Side-chain changes in a nanobody against a bacterial glyoxalase/fosfomycin resistance/dioxygenase domain-containing protein

Target sequence: MELGAFSISLNVSNIEKSKNFYEALGFVITGGDISQKWLILRNGDSTTIGLFEGMFEKNMLTFNPGWNNQAKEVNPFNDIRQIQKELMSKGIALDAIIDENSSGPAHISLKDPDGNPVLIDQHR

Starting nanobody, numbered sequentially along its chain: QVQLQESGGGLVQAGGSLRLSCVASGRISVIDFMVWFRQAPGKERKFVAAITYEGTTYAESVKGRFTISRDNAKNTVHLQMNSLKPEDTAVYYCHSLGFFSGDDYWGKGTQVTVSS

Predicted starting complex, target first:
């Protein structure tokens, strides 16, 4: 089971300071709008973080089935309905579930045993 | 493609209530991370409330007065606005964003006017 592209979405208290910090580490802004208090940053071709000021409380792990870390489509890929089915068969509790008869974009969400939010978000 | 359409704005007296709606069409997942912004004349758009997979958050200026919620069956996000004040007067926009891609979508906005 492959979950696709990975990123982490960070809740930050001051997005200007956080932007400057990650830019000093070699991250480049590739999306978002600082006046709207959110940014997507990348380091090299494989590492993505999101900065969000005050839009959620806990940092979030994000996976994107059907994309790789370079934001390119992958075929074939593990469809999120297949992922949901496998997780549920293993007794994993899900906070948001999808209709197994649906197709295309969808998401599921869950928490790890320590309460860290995990989002699996399929855009294709 | 994603389209967002707000409704429910209008003129209301201070202390009154309004309920805004944002209907999404296209990719169904957009209603699971939605942000309301508002823009007063001559000012920048400012965060009001968000609903995400983790829960809801609010700007301090609206906390306790506004409630964001969603109706997955109708692909709709709502903003219940109670105890309205003249300073709540603004165009209210719903906004959807992608955590990885940075893709974002805006509605056209709905006017809320609170008279004293």

All structures and binding effects described here were predicted by computation rather than measured in a laboratory.

1. Phe33 to Ile, Tyr53 to Asn and Phe100 to Trp: a far worse binder, by prediction, than the starting design, which remained the parent. In the parent, Phe33 of CDR1 lay against the target's Phe52 and Met55, Tyr53 of CDR2 covered the target's Met60, His107, Ser109 and Leu119, and Phe100 of CDR3 sat among target residues including Ala5, Asn64 and Trp67. The mutant could not be placed reliably, and no single swap could be blamed.

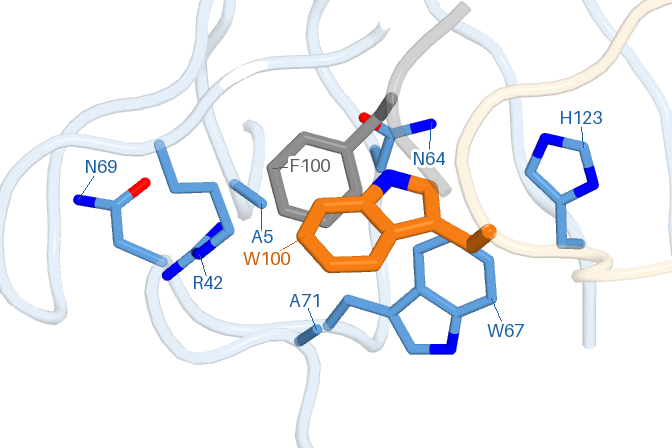
Phe100 to Trp near target Ala5, Asn64 and Trp67, with the mutant laid onto the parent's pose (old side chain gray, new one orange, target residues blue). Only one of the repeated predictions is pictured each time, with dashes for its possible hydrogen bonds; the text follows the consensus of the predictions, so the two can differ.

2. The binder bearing Asp32 to Leu, Phe99 to His and Ser101 to Gly was predicted to underperform the parent by a wide margin. Leu32 exchanged a hydrogen bond to the target's His107 for broader packing. In CDR3, His99 hydrogen-bonded to target Asp121 but gave up the phenyl ring's contacts with Ser9, Phe52, Met60 and Leu119, while Gly101 lost touch with target Trp67. The new contacts probably could not repay the lost CDR3 packing.

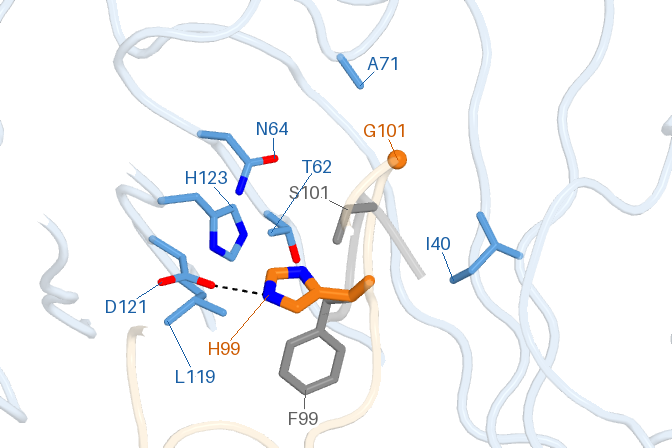
Phe99 to His and Ser101 to Gly, with target Ile40, Ala71, Leu119 and Asp121.

3. Against the target, the mutant with Phe99 to Leu, Phe100 to Tyr and Ser101 to Gly was computed to perform far worse than the parent. No dependable pose emerged. The swaps removed one ring, added a hydroxyl to the next and loosened the backbone, so the CDR3 segment that had reached target Phe52 and Trp67 may have lost its fit.

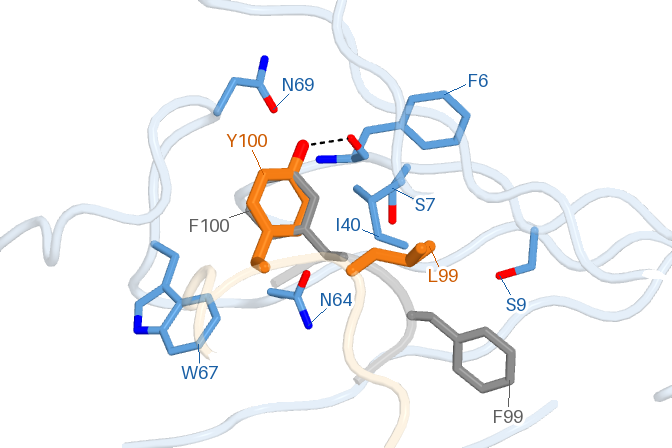
Phe100 to Tyr and Phe99 to Leu, with target Ser7, Ile40, Asn64 and Trp67.

4. Should Phe100 to Lys be adopted, the prediction ran, the target would be held far more weakly. This swap alone left the binding mode uncertain. The phenyl ring had nestled among the target's Ala5, Thr48, Asn64, Trp67, Asn69 and Ala71, none of them acidic. A flexible, charged lysine would presumably pay to shed its water there without replacing the flat packing surface.

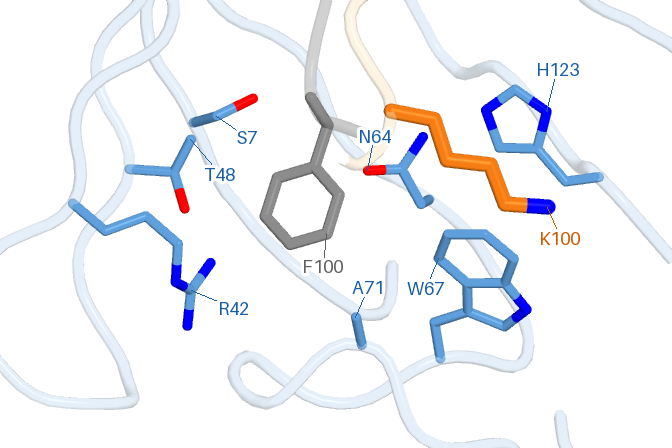
Phe100 to Lys, with target Thr48, Asn64, Trp67 and Ala71.

5. Ser101 to Thr: no appreciable change in predicted binding, and the parent was kept. Threonine rested against the target's Trp67 just as serine had. The site apparently had room for the extra methyl group but offered it no new partner.

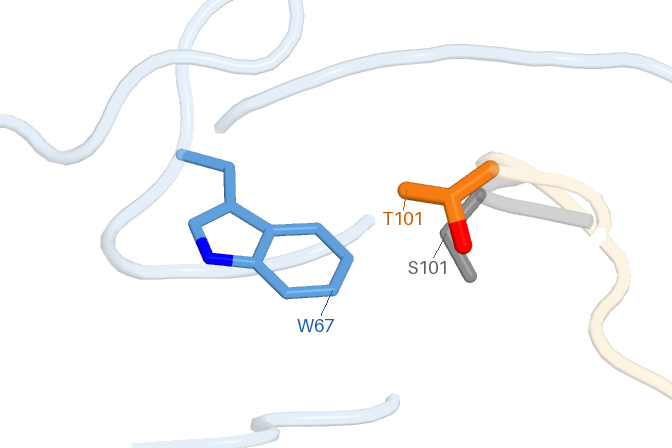
Ser101 to Thr beside target Trp67.

6. The binder bearing Tyr53 to Ser performed like the parent in the prediction and was set aside. Serine only grazed target Ser109, abandoning the ring's contacts with Met60, His107 and Leu119. The binder's Asp32 reached Leu119 instead, and its Glu54 shifted toward target Pro117. These adjustments may have compensated, or the ring may have contributed less than its footprint suggested.

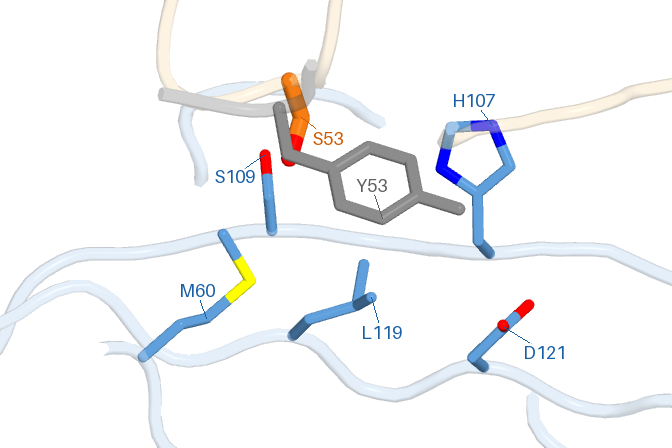
Tyr53 to Ser, with target Met60, His107, Ser109 and Leu119.

7. Against the target, the Tyr53 to Trp mutant was modelled as on par with the parent, which stayed in place. The indole lay on target Met60, Ser109 and Pro117. Binder Arg27 gained a salt bridge to target Asp121, but binder Phe33 parted from target Phe52. With both a smaller and a larger residue accepted, position 53 appeared permissive in this pose.

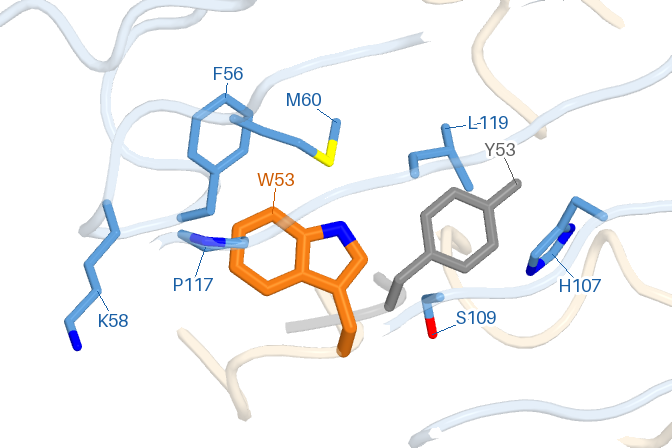
Tyr53 to Trp, with target Met60, Ser109, Pro117 and Leu119.

8. With Phe33 to Leu, Leu97 to Phe and Gly102 to Leu adopted, the target was expected to be held more weakly. Leu33 kept target Phe52 and traded Met55 for Phe56, while Phe97, in CDR3, added Met55 to its existing contacts with target Trp38 and Phe52. Leu102 found no lasting partner, and the binder's Tyr53 slipped off target Met60 and Leu119. The cost could not be assigned to one swap.

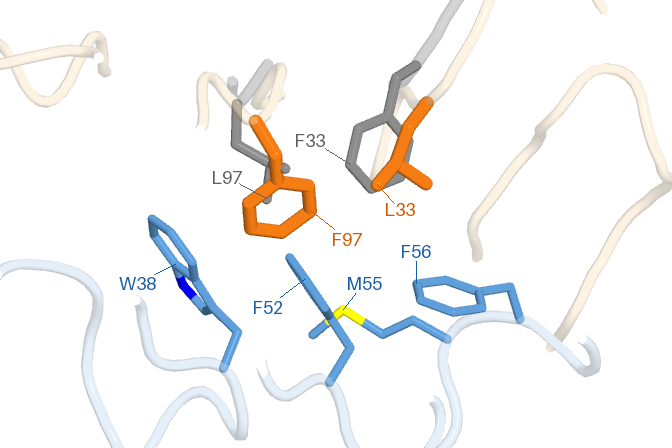
Leu97 to Phe and Phe33 to Leu, with target Trp38, Phe52, Met55 and Phe56.

9. Gly102 to Leu, on its own: a far worse predicted binder. Glycine had skimmed the target's Gly32, Trp38 and Ile40, and leucine merely brushed Thr30 and Gly31. Its neighbors in the binder suffered, with Ser101 leaving target Trp67 and Asp104 leaving Trp38. CDR3 probably needed glycine's compactness or backbone freedom here, which could also account for the preceding mutant's decline.

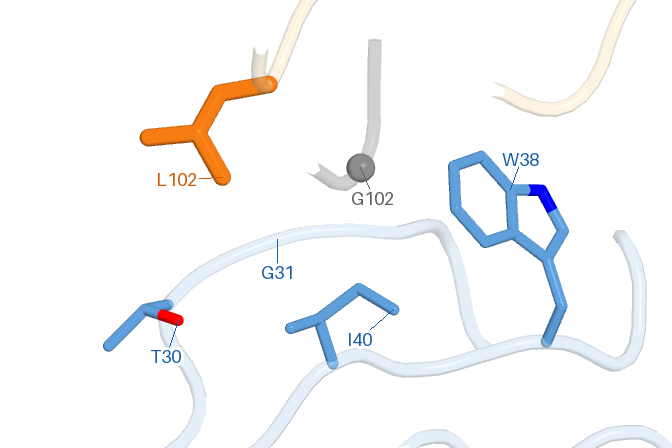
Gly102 to Leu, with target Thr30, Gly31, Trp38 and Ile40.

10. The binder bearing Phe33 to Ile and Ser101 to Thr was predicted to outperform the parent, and took its place. The nanobody settled into a different pose. Ile33 packed against target Trp38 and Ile40, where phenylalanine had faced Phe52 and Met55, while Thr101 stayed on Trp67. Binder Val30 gained target Leu119, although binder Asp32 lost its hydrogen bond to His107. Since Thr101 alone had been neutral, the compact, branched isoleucine was the likelier cause, though it was never tested singly.

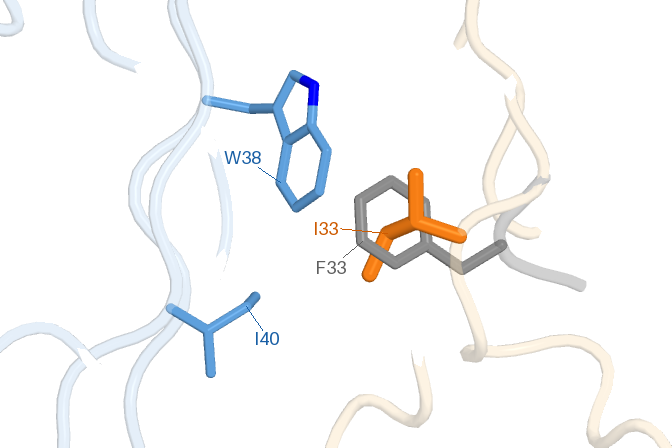
Phe33 to Ile by target Trp38 and Ile40, with the parent laid onto the mutant's pose.

11. Against the target, the mutant with Ile33 to Val, Gly55 to Ala and Thr56 to Leu was computed to match the new parent, and was not carried forward. The shorter valine kept target Trp38 but lost Ile40. In CDR2, Ala55 made firmer contact with target Met55 and Phe56, while Leu56 hardly met the target. A small loss and a small gain in nonpolar packing may have cancelled.

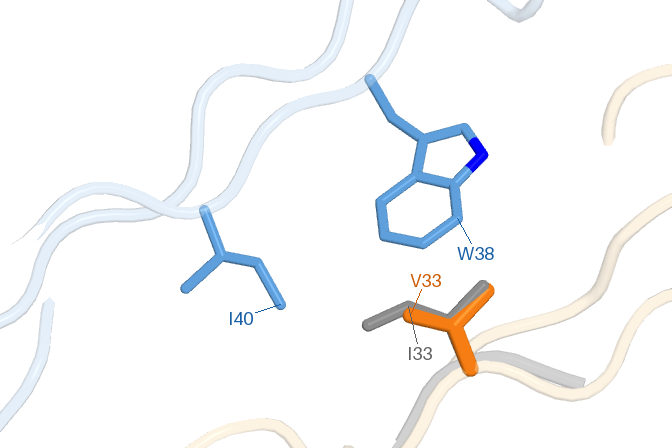
Ile33 to Val, with target Trp38 and Ile40.

12. Should Arg27 to Tyr, Ile31 to Gln and Tyr53 to Met be adopted, the model indicated, the target would be held more weakly. Tyr27 removed a like-charge approach to target Arg124 and hydrogen-bonded to Asp121. Gln31 bonded to target Ser7 and Asn64 but surrendered isoleucine's packing on Leu119, and the backbone bonds from binder positions 30 and 31 to Asp121 disappeared. Met53 kept target Met60 and Leu119 but lost the bond to Ser109. The new polar contacts, which must compete with water, were perhaps worth less than those displaced.

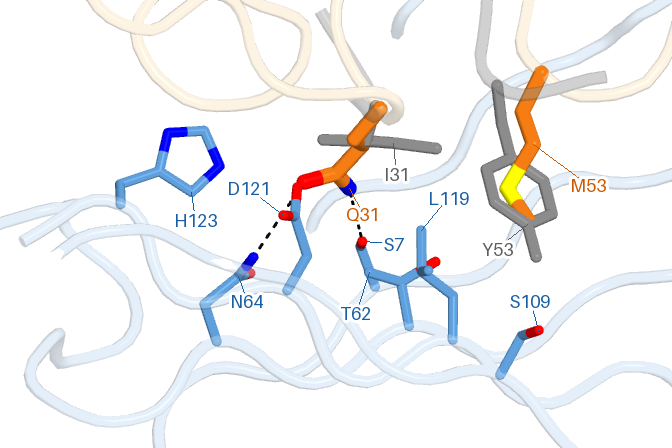
Ile31 to Gln and Tyr53 to Met, with target Ser7, Asn64, Ser109, Leu119 and Asp121.

13. Ser29 to Leu, Ala50 to Met and Phe99 to Asp: a far worse binder in the prediction. Leu29 and Met50 gained packing on target His123 and Met55, respectively. Phe99, however, had filled a site formed by the target's Ser7, Ile40, Thr48, Gly50 and Phe52, and aspartate scarcely engaged it. The pose shifted, bringing binder Asp32 close to the like-charged target Asp121. Putting a carboxylate in place of the ring was the most plausible liability, although that swap was not isolated.

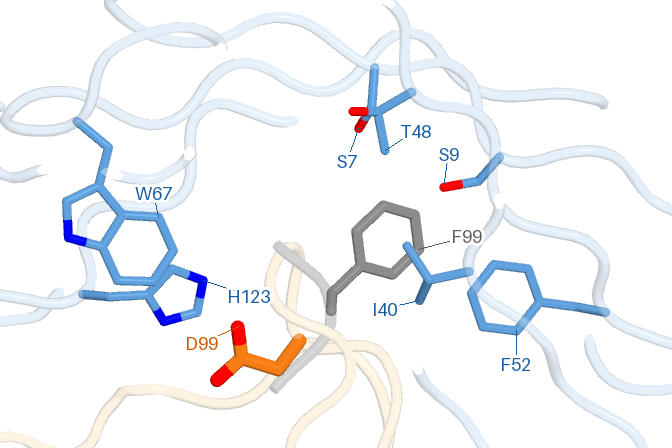
Phe99 to Asp, with target Ser7, Ile40, Thr48 and Phe52.

14. The binder bearing Val35 to His and Leu97 to Ile was predicted to fall far short of the parent. It had no reliable pose. Val35, in CDR1, had lain at the margin of target Gln36 and Trp38, and Leu97 had packed on target Gly31 and Trp38. A bulkier, polar histidine or branching closer to the backbone at position 97 could each have disturbed the fit around that tryptophan.

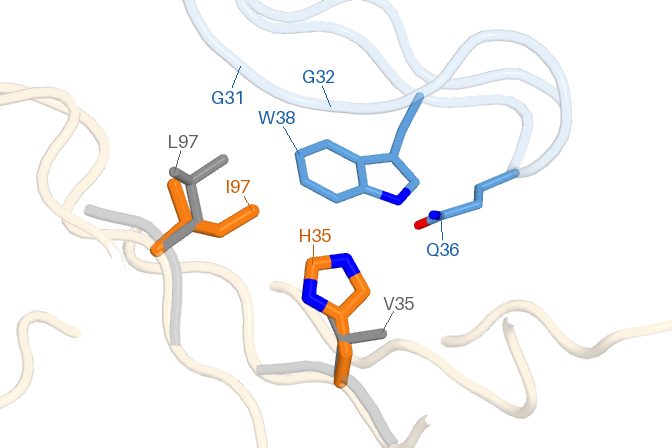
Leu97 to Ile and Val35 to His near target Gly31, Gln36 and Trp38, with the mutant laid onto the parent's pose.

15. Against the target, the mutant with Ile28 to Leu, Thr57 to Ser and Asp104 to Glu was computed to perform better, and it became the parent. Ser57, in CDR2, retained the packing on target Met55 and added a hydrogen bond to the backbone of target Gln36. Leu28 came lightly against target Pro105 and His123, Glu104 remained without a steady partner, and binder Ser29 gained a bond to target Asp121. The added hydrogen bonds offered a plausible explanation, but the credit belonged to the set.

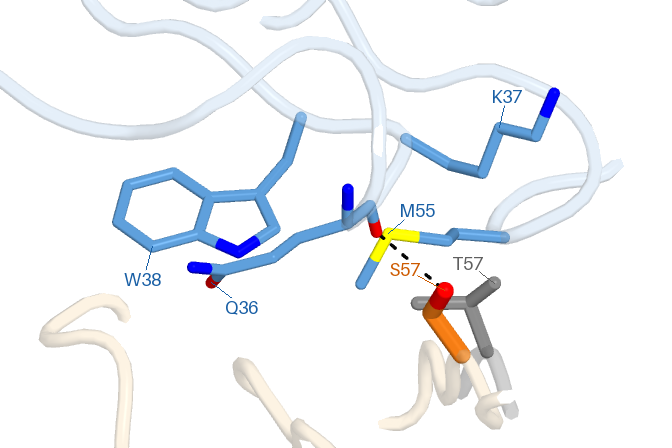
Thr57 to Ser, with target Gln36, Trp38 and Met55.

16. With Leu97 to Phe adopted, the target was predicted to be held more tightly, and this mutant became the parent. The ring kept leucine's contacts with target Gly31 and Trp38 and extended to Thr30 and Ile40. Binder Phe37 regained its packing on target Gln36, while binder Ile31 lost a backbone bond to Asp121. A flat ring probably suited the shallow surface that a glycine leaves on a strand. The same swap had appeared in mutant 8, but in the earlier pose and alongside the damaging Leu102.

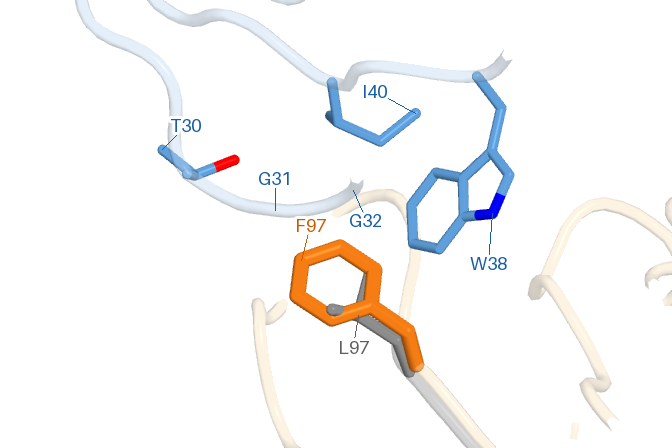
Leu97 to Phe, with target Thr30, Gly31, Trp38 and Ile40.

17. Glu54 to Gly and Phe99 to Gln: a far worse predicted binder. Position 54, in CDR2, made only glancing contact before and after. Gln99 hydrogen-bonded to target Ser9 and kept Phe52, but let go of Ser7, Ile40, Thr48 and Gly50. The pose moved, and binder Val30 came away from target Leu119 and Asp121. As with histidine and aspartate, a polar group seemed a poor substitute for the ring, although the added glycine may also have contributed.

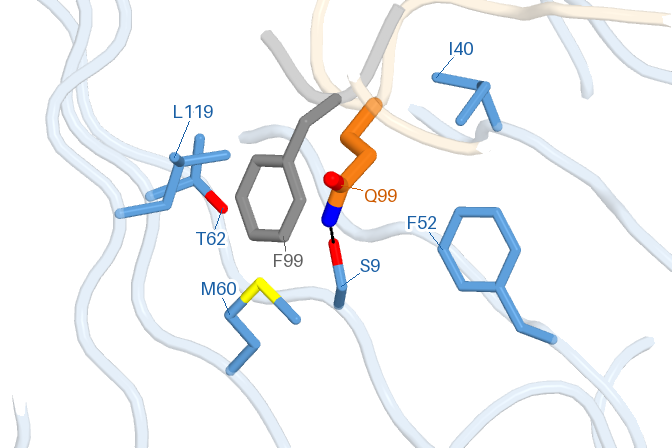
Phe99 to Gln near target Ser9, Ile40 and Phe52, with the parent laid onto the mutant's pose.

18. The binder bearing Gly55 to Arg was predicted to underperform the parent badly. Glycine had just skirted the target's Met55 and Phe56, and arginine packed against Phe56. The contacts did not explain so large a loss. Since alanine had been tolerated in mutant 11, arginine's bulk or charge beside this nonpolar loop was a likelier problem than the absence of glycine.

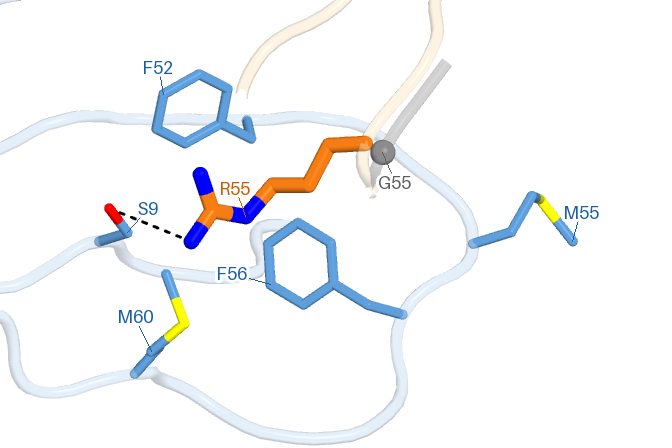
Gly55 to Arg, with target Phe52, Met55, Phe56 and Met60.

The best design overall was mutant 16, which carried Ile28 to Leu, Phe33 to Ile, Thr57 to Ser, Leu97 to Phe, Ser101 to Thr and Asp104 to Glu. Its interface was modelled with confidence, and it was predicted to bind far better than the starting nanobody.

Final sequence: QVQLQESGGGLVQAGGSLRLSCVASGRLSVIDIMVWFRQAPGKERKFVAAITYEGTSYAESVKGRFTISRDNAKNTVHLQMNSLKPEDTAVYYCHSFGFFTGDEYWGKGTQVTVSS

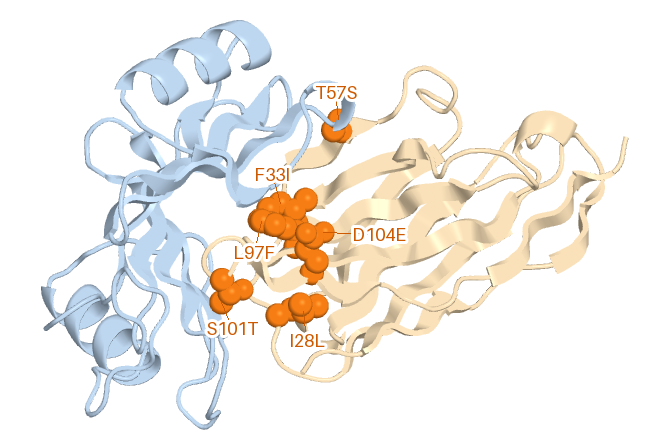
The whole final complex, with the target pale blue, the binder pale orange and the side chains that differ from the start shown as orange spheres.

For this target, the predictions favored a CDR3 that laid three phenylalanines across the strands: Phe97 on target Gly31, Trp38 and Ile40, Phe99 on Ile40, Thr48, Gly50 and Phe52, and Phe100 between Ala5, Asn64 and Trp67. They accepted serine or threonine at binder position 101 and favored glycine at 102. In CDR1 they favored a compact, branched residue at 33 against target Trp38, with Val30 on target Leu119 and its backbone bonded to Asp121. In CDR2 the preferred arrangement had a small residue at 55 and Ser57 bonded to the backbone of target Gln36. Binder Tyr53 covered target Met60 and Leu119, but had proved replaceable in the starting pose.

The predictions disfavored lysine at binder position 100, leucine at 102 and arginine at 55, each tested alone. Every mutant that replaced Phe99 also fared far worse, though always with other swaps present. In general, the modelled interface rewarded hydrogen bonds added to intact packing, and penalized mutants that gained them at its expense.